User: The target is a DUF5615 domain-containing protein.

Target sequence: MIRLLLDEMLSGTIARQLRERGHDVRSIVESAGQAGCSDAEVLELATREERIVVTLNVADFVSLDRDWAAQGRMHNGIILVSSRRFPQNASFIGGLVTALDAAAASGALPGPGTTRFL

Starting minibinder: MTLWERLPPSEREAARRVLAERIGFPEAEIEEAIEDFEDQAREKAPPSGAEAEFRRQIRKLISQ

The predicted pose of the binder on its target:
Amino acid sequence: MIRLLLDEMLSGTIARQLRERGHDVRSIVESAGQAGCSDAEVLELATREERIVVTLNVADFVSLDRDWAAQGRMHNGIILVSSRRFPQNASFIGGLVTALDAAAASGALPGPGTTRFL
Amino acid sequence: MTLWERLPPSEREAARRVLAERIGFPEAEIEEAIEDFEDQAREKAPPSGAEAEFRRQIRKLISQ
Repeated sequence: MIRLLLDEMLSGTIARQLRERGHDVRSIVESAGQAGCSDAEVLELATREERIVVTLNVADFVSLDRDWAAQGRMHNGIILVSSRRFPQNASFIGGLVTALDAAAASGALPGPGTTRFL
Repeated sequence: MTLWERLPPSEREAARRVLAERIGFPEAEIEEAIEDFEDQAREKAPPSGAEAEFRRQIRKLISQ
């Protein structure tokens, strides 16, 4: 079981399918009143709830990771989803669900303060 | 020629160092991050502004 927060670019369907597989997954798009959250607010929410962020917005979250490290702040992990490895085609949702489920099973997830590509 | 290749060598070296040492990416992920930075710059900006956006991202990354 893993605890994730999917940013607003990722469909709530991904979160629901991961929950069906027994994981504790939330998404920004499923959260009331969270439309328009900044990436910084997403990272703060995920950290408060002890969740790993999952995001397509590689550049902004890498910059946030650097900013937090410079401030002595620690997040609960960031998973970066590469558009090259996970093209946003008809297989995107299923592919991402499968990959995150497999990462949970193998324990190949970032720890606190760590950012990694899926 | 990629937008990465248009950067001064000193900026490329500084960016790779931050990715390796501050972020902690293994070598393969450094290359993937650079490619994604370029792809995202091209998506966020009109074609005439993609290089400026990419430089902005890189300079933000390497600044204190």

All structures and binding effects here are model predictions, so experiments might show something different.

What does Leu61Val/Ile62Trp do to the binder?

Reply: This mutant is predicted to bind worse. In helix 3, Leu61 grazes target Val62 and Arg66, and Ile62 just reaches that arginine. The mutant cannot be placed reliably on the target, leaving the cause unclear.

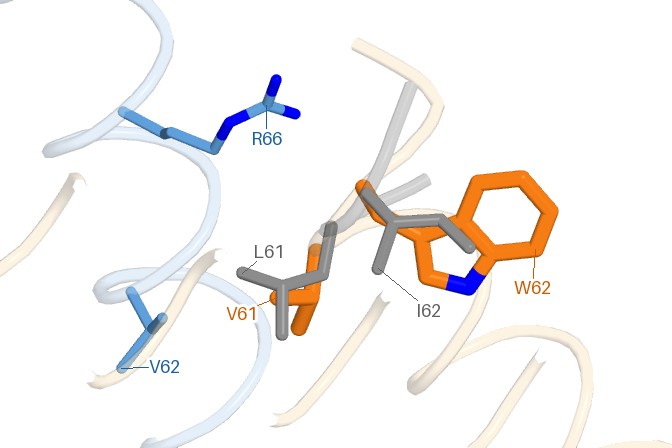
Leu61Val/Ile62Trp near target Val62 and Arg66, with old side chains gray, new ones orange and target residues blue. Throughout, dashed lines are the polar contacts of just the one model drawn; a bond that most other predictions lack is treated as absent in the text.

User: What about Ile62Leu alone?

Reply: It is predicted to be harmless, with no gain, so the parent sequence stays. Leucine, similarly sized and nonpolar, skims target Arg66 as isoleucine does.

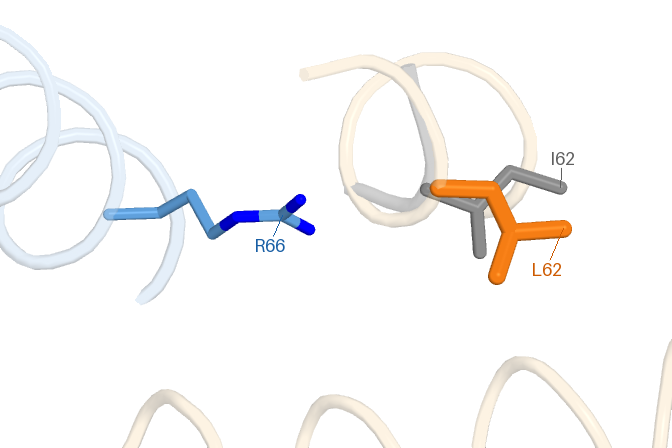
Ile62Leu beside target Arg66.

User: And Ile23Val/Gly24Arg?

Reply: This pair comes out ahead in the prediction and becomes the parent sequence. In helix 1, Ile23 rests against target Val62, Asp65 and Arg66, which the smaller valine only brushes. Loop residue 24 keeps its backbone hydrogen bond to target Arg116. Elsewhere, binder Lys60 gains a salt bridge to target Asp60, while binder Gln40 loses its bond to target Ala59. Neither swap can be credited alone.

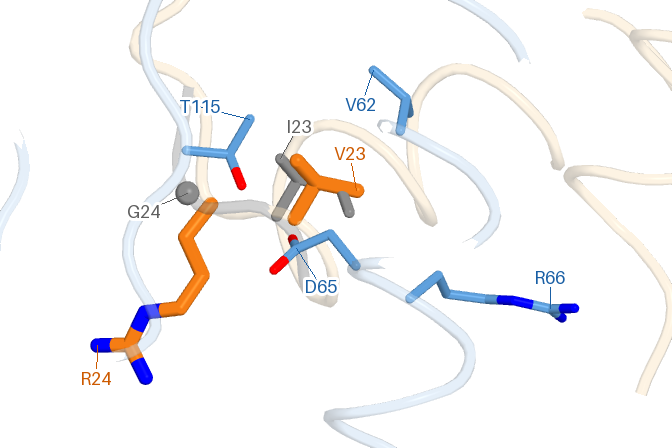
Ile23Val/Gly24Arg with target Val62, Asp65, Arg66 and Thr115.

User: How does Glu29Phe fare?

Reply: It is a far poorer predicted binder. Glu29, in helix 2, lies against target Arg116 and Phe117 and hydrogen-bonds to the latter's backbone. The mutant has no dependable modelled placement, but a phenyl ring cannot make that bond, which may explain the loss.

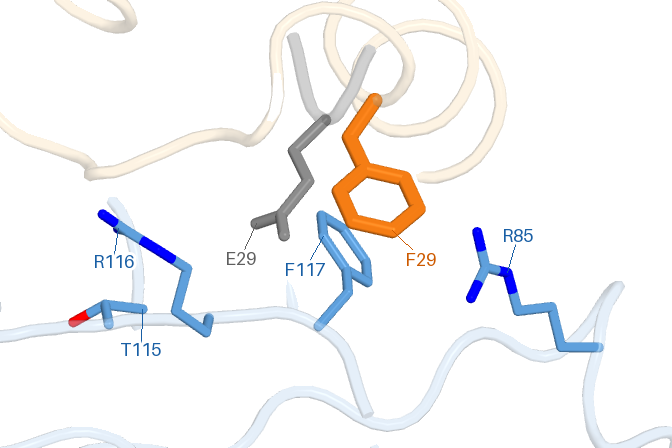
Glu29Phe overlaid on the parent sequence's pose, near target Arg85, Arg116 and Phe117.

User: What happens with Leu19Met/Glu35Leu/Asp39Gly/Leu61Lys?

Reply: The predicted effect is strongly negative. In the parent sequence, Glu35 and Asp39 of helix 2 form salt bridges with target Arg84, Leu19 grazes target Val62, and Leu61's backbone bonds to target Arg66. Removing both acids could hurt, and glycine can loosen a helix, but the mutant's position is too uncertain to tell.

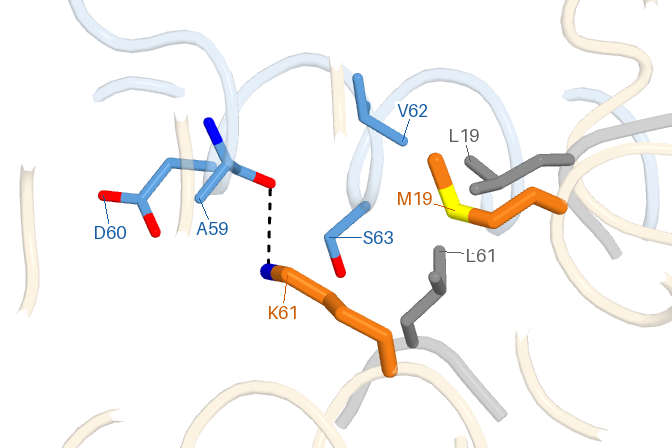
Leu61Lys and Leu19Met with target Ala59, Asp60, Val62 and Ser63.

User: And Asp36Asn/Asp39Trp?

Reply: Predicted binding is about level, so the parent sequence stays. In helix 2, Asn36 keeps aspartate's contact with target Val58, reaches target Phe117, and hydrogen-bonds to target Ser82 and the Ser83 backbone. Trp39 leans on target Ser83, giving up the Arg84 salt bridge. Binder Gln40 gains bonds to the backbone of target Val58 and Ala59. Gains and losses may cancel.

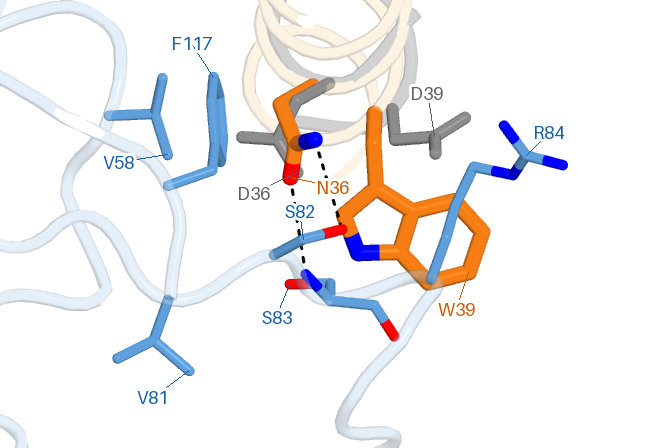
Asp36Asn/Asp39Trp with target Val58, Ser82, Ser83, Arg84 and Phe117.

User: What does Asp36Ala do?

Reply: It is predicted to bind far better and is carried forward. Alanine touches target Phe117 as well as Val58. Binder Gln40 now meets target Asn57 and bonds to the backbone of Val58 and Ala59 instead of Leu56, though binder Phe37 loses contact with Val58. A small, uncharged side chain probably suits this nonpolar patch, where an acid pays to shed water. Similar Gln40 bonds appear in the previous mutant without a net benefit, so they may not be the whole explanation.

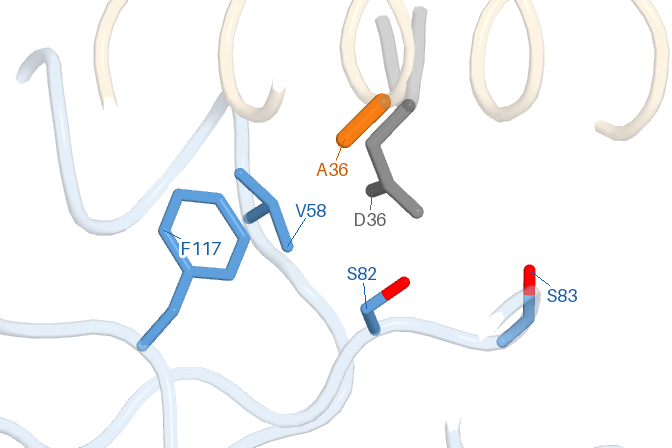
Asp36Ala among target Val58, Ser82, Ser83 and Phe117.

User: How about Glu35Asn/Phe37Leu/Gln40Glu/Lys60Glu?

Reply: The predicted effect is neutral, and the swaps are not kept. Asn35 still touches target Arg84, without the salt bridge. Leu37 trades target Val62 for Val58, and Glu40 preserves glutamine's bonds to the target backbone. In helix 3, residue 60 leaves target Ser63 and pairs with Arg66, while binder Lys44 loses its bridge to target Asp60. The new charge pair may offset those losses.

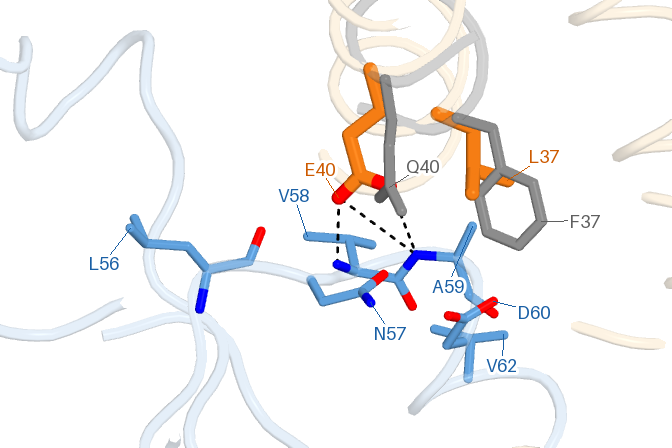
Gln40Glu and Phe37Leu with target Asn57, Val58, Ala59 and Val62.

User: And Asp39Glu/Gly49Leu?

Reply: This mutant comes out behind in the prediction. The longer Glu39 hydrogen-bonds to target Ser83 instead of pairing with Arg84, suggesting that reach matters alongside charge. Loop residue 49 has no lasting target contact either way. Binder Val18 and Arg22 also lose touch with target Arg66, although binder Glu32 gains a bond to target Ser82.

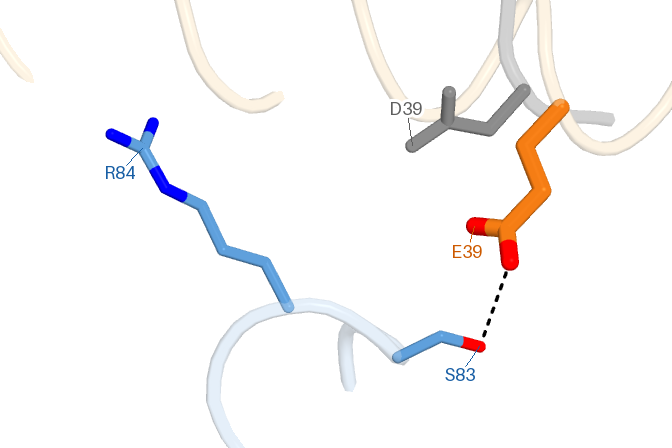
Asp39Glu beside target Ser83 and Arg84.

User: What about Leu19Ile/Arg24Gln/Phe37Leu/Glu43Asp?

Reply: The combination is predicted to be very harmful. Beforehand, Phe37 sits against target Ala59 and Val62, Arg24's backbone bonds to target Arg116, and Leu19 and Glu43 skim target Val62 and Ser83, respectively. No trustworthy complex emerges for the mutant, so contacts cannot explain the drop.

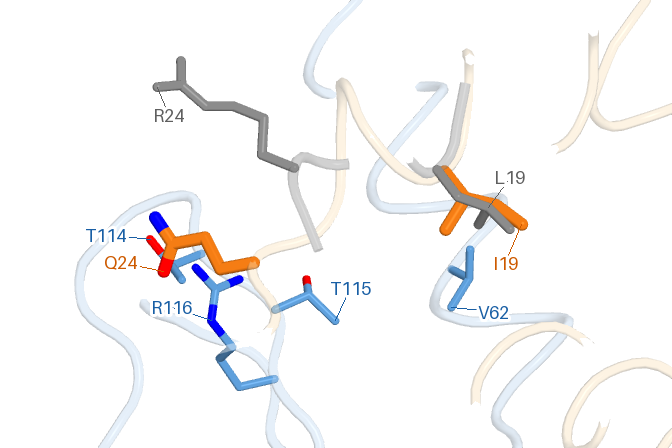
Arg24Gln and Leu19Ile overlaid on the parent sequence's pose, near target Val62, Thr115 and Arg116.

User: How does Leu19Phe/Pro26Asn/Ala36Ile/Asp39Leu compare?

Reply: It is a poorer predicted binder. Phe19 in helix 1 makes fuller contact with target Val62, but loop residue 26 leaves target Arg116, and Leu39 cannot form the bridge to target Arg84. Ile36 exchanges target Phe117 for Ser82 and Arg84, and binder Glu29 loses its bond to the target backbone. Isoleucine may be too bulky here, though its effect is not isolated.

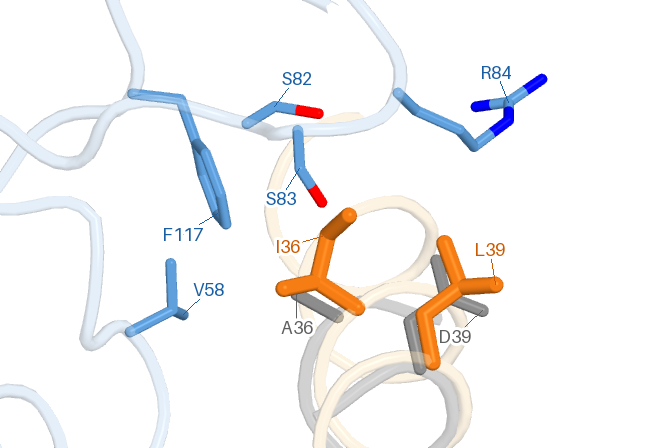
Ala36Ile and Asp39Leu with target Val58, Ser82, Arg84 and Phe117.

User: And Pro26Asn/Phe37Tyr/Ser48Gly/Gly49Leu?

Reply: This set is predicted to be helpful and becomes the parent sequence. Tyr37 keeps a ring against target Ala59 while shifting from Val62 to Val58. Asn26 gives up proline's contact with target Arg116, and loop residues 48 and 49 still make no steady contact. Binder Lys60 and Gln64 gain hydrogen bonds to target Ser63, and binder Arg22's backbone gains one to target Arg66. These may outweigh lost contacts, including binder Phe25's with target Leu80, but no single swap earns the credit.

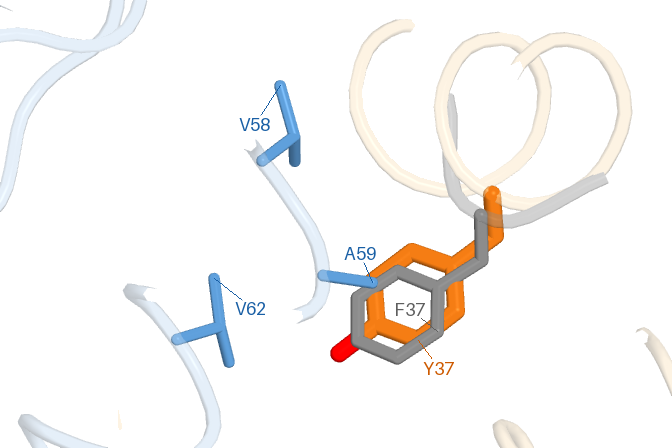
Phe37Tyr with target Val58, Ala59 and Val62.

User: What does Glu35Lys/Gln64Glu do?

Reply: Its predicted effect is negative. Lys35 still touches target Arg84, but replaces an attracting charge with a like one. At the binder's end, Gln64 hydrogen-bonds to target Ser63 and Asp67, whereas Glu64 merely brushes target Arg66, perhaps repelled by that aspartate. Either swap could be responsible.

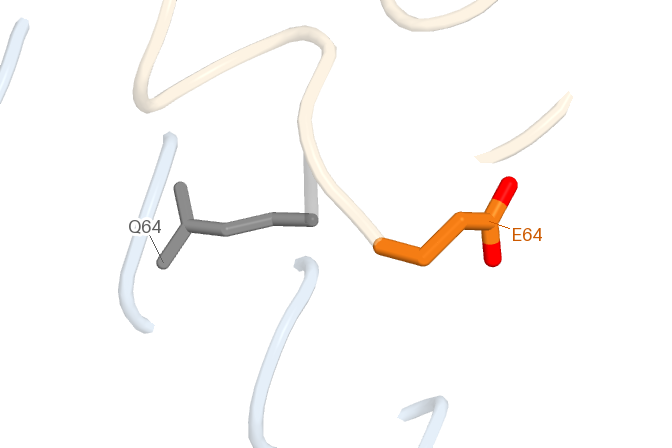
Gln64Glu with the earlier binder overlaid on the new pose and no target residue near enough to draw.

User: How about Arg22Leu/Glu29His?

Reply: It falls far behind in the prediction. Leu22, in helix 1, rests on target Arg66 without the earlier backbone bond. His29 stays against target Phe117 but loses both the bond to its backbone and the salt bridge to target Arg116. That echoes Glu29Phe, although the other swap may contribute.

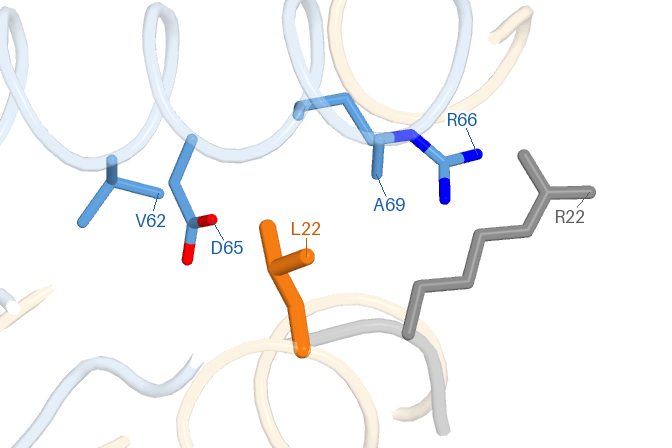
Arg22Leu near target Val62, Asp65, Arg66 and Ala69.

User: And Glu29Gln?

Reply: It is predicted to bind worse. Glutamine has nearly glutamate's shape, yet only grazes target Thr115, Arg116 and Phe117, with neither the salt bridge nor the bond to the backbone. This single swap suggests that the negative charge itself matters.

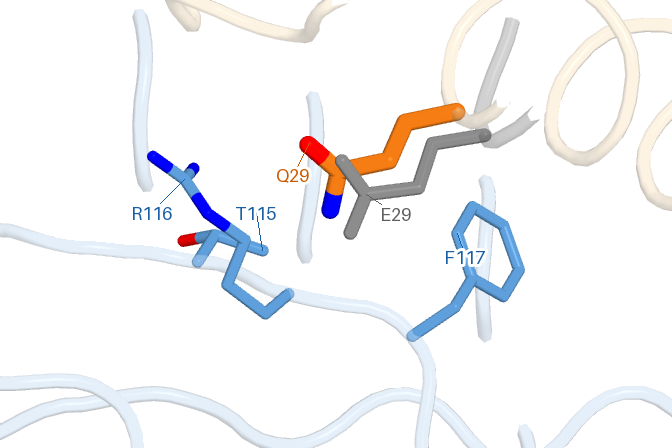
Glu29Gln with target Thr115, Arg116 and Phe117.

User: What about Glu29Arg/Glu35Trp?

Reply: This mutant is predicted to bind far worse. Arg29 loses glutamate's links to target Arg116 and Phe117 and brings positive charge near target Arg85. Trp35 lies against target Arg84 without a salt bridge. Removing two acids probably suits this arginine-rich surface poorly.

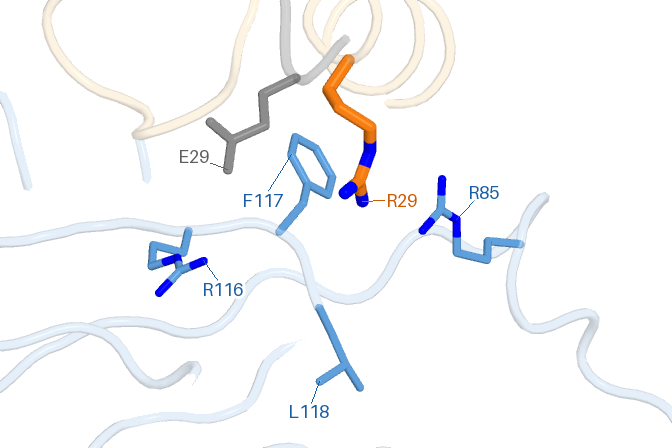
Glu29Arg near target Arg85, Arg116, Phe117 and Leu118.

User: Which design leads overall, and what does this target want?

Reply: The leader carries Ile23Val/Gly24Arg/Pro26Asn/Asp36Ala/Phe37Tyr/Ser48Gly/Gly49Leu. It is predicted to bind far better than the start, with a confidently modelled interface.

Final sequence: MTLWERLPPSEREAARRVLAERVRFNEAEIEEAIEAYEDQAREKAPPGLAEAEFRRQIRKLISQ

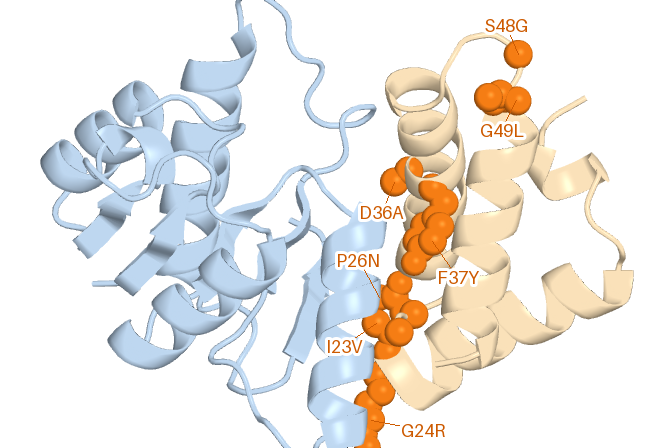
The final complex, with the target pale blue, the binder pale orange and changed side chains as orange spheres.

The predictions favor nonpolar contact with target Val58, Ala59, Val62 and Phe117, supplied by binder Phe25, Ala33, Ala36 and the ring of Tyr37. Small, uncharged alanine at 36 is the clearest single gain.

They also favor acids facing the target's arginines. Binder Glu29 is best supported, pairing with target Arg116 and bonding to the Phe117 backbone. Binder Glu32 pairs with target Arg85, and binder Glu35 and Asp39 with target Arg84, though each of the latter two is replaced in a neutral combination. Binder Lys44 pairs with target Asp60, while the polar binder residues Gln40, Lys60 and Gln64 add hydrogen bonds.

Above all, the predictions argue against replacing Glu29 or restoring aspartate at 36. Less certainly, since these swaps come in groups, they disfavor a bulky branched residue at 36, lysine at 35, an acid at 64, and removing both acids that face target Arg84.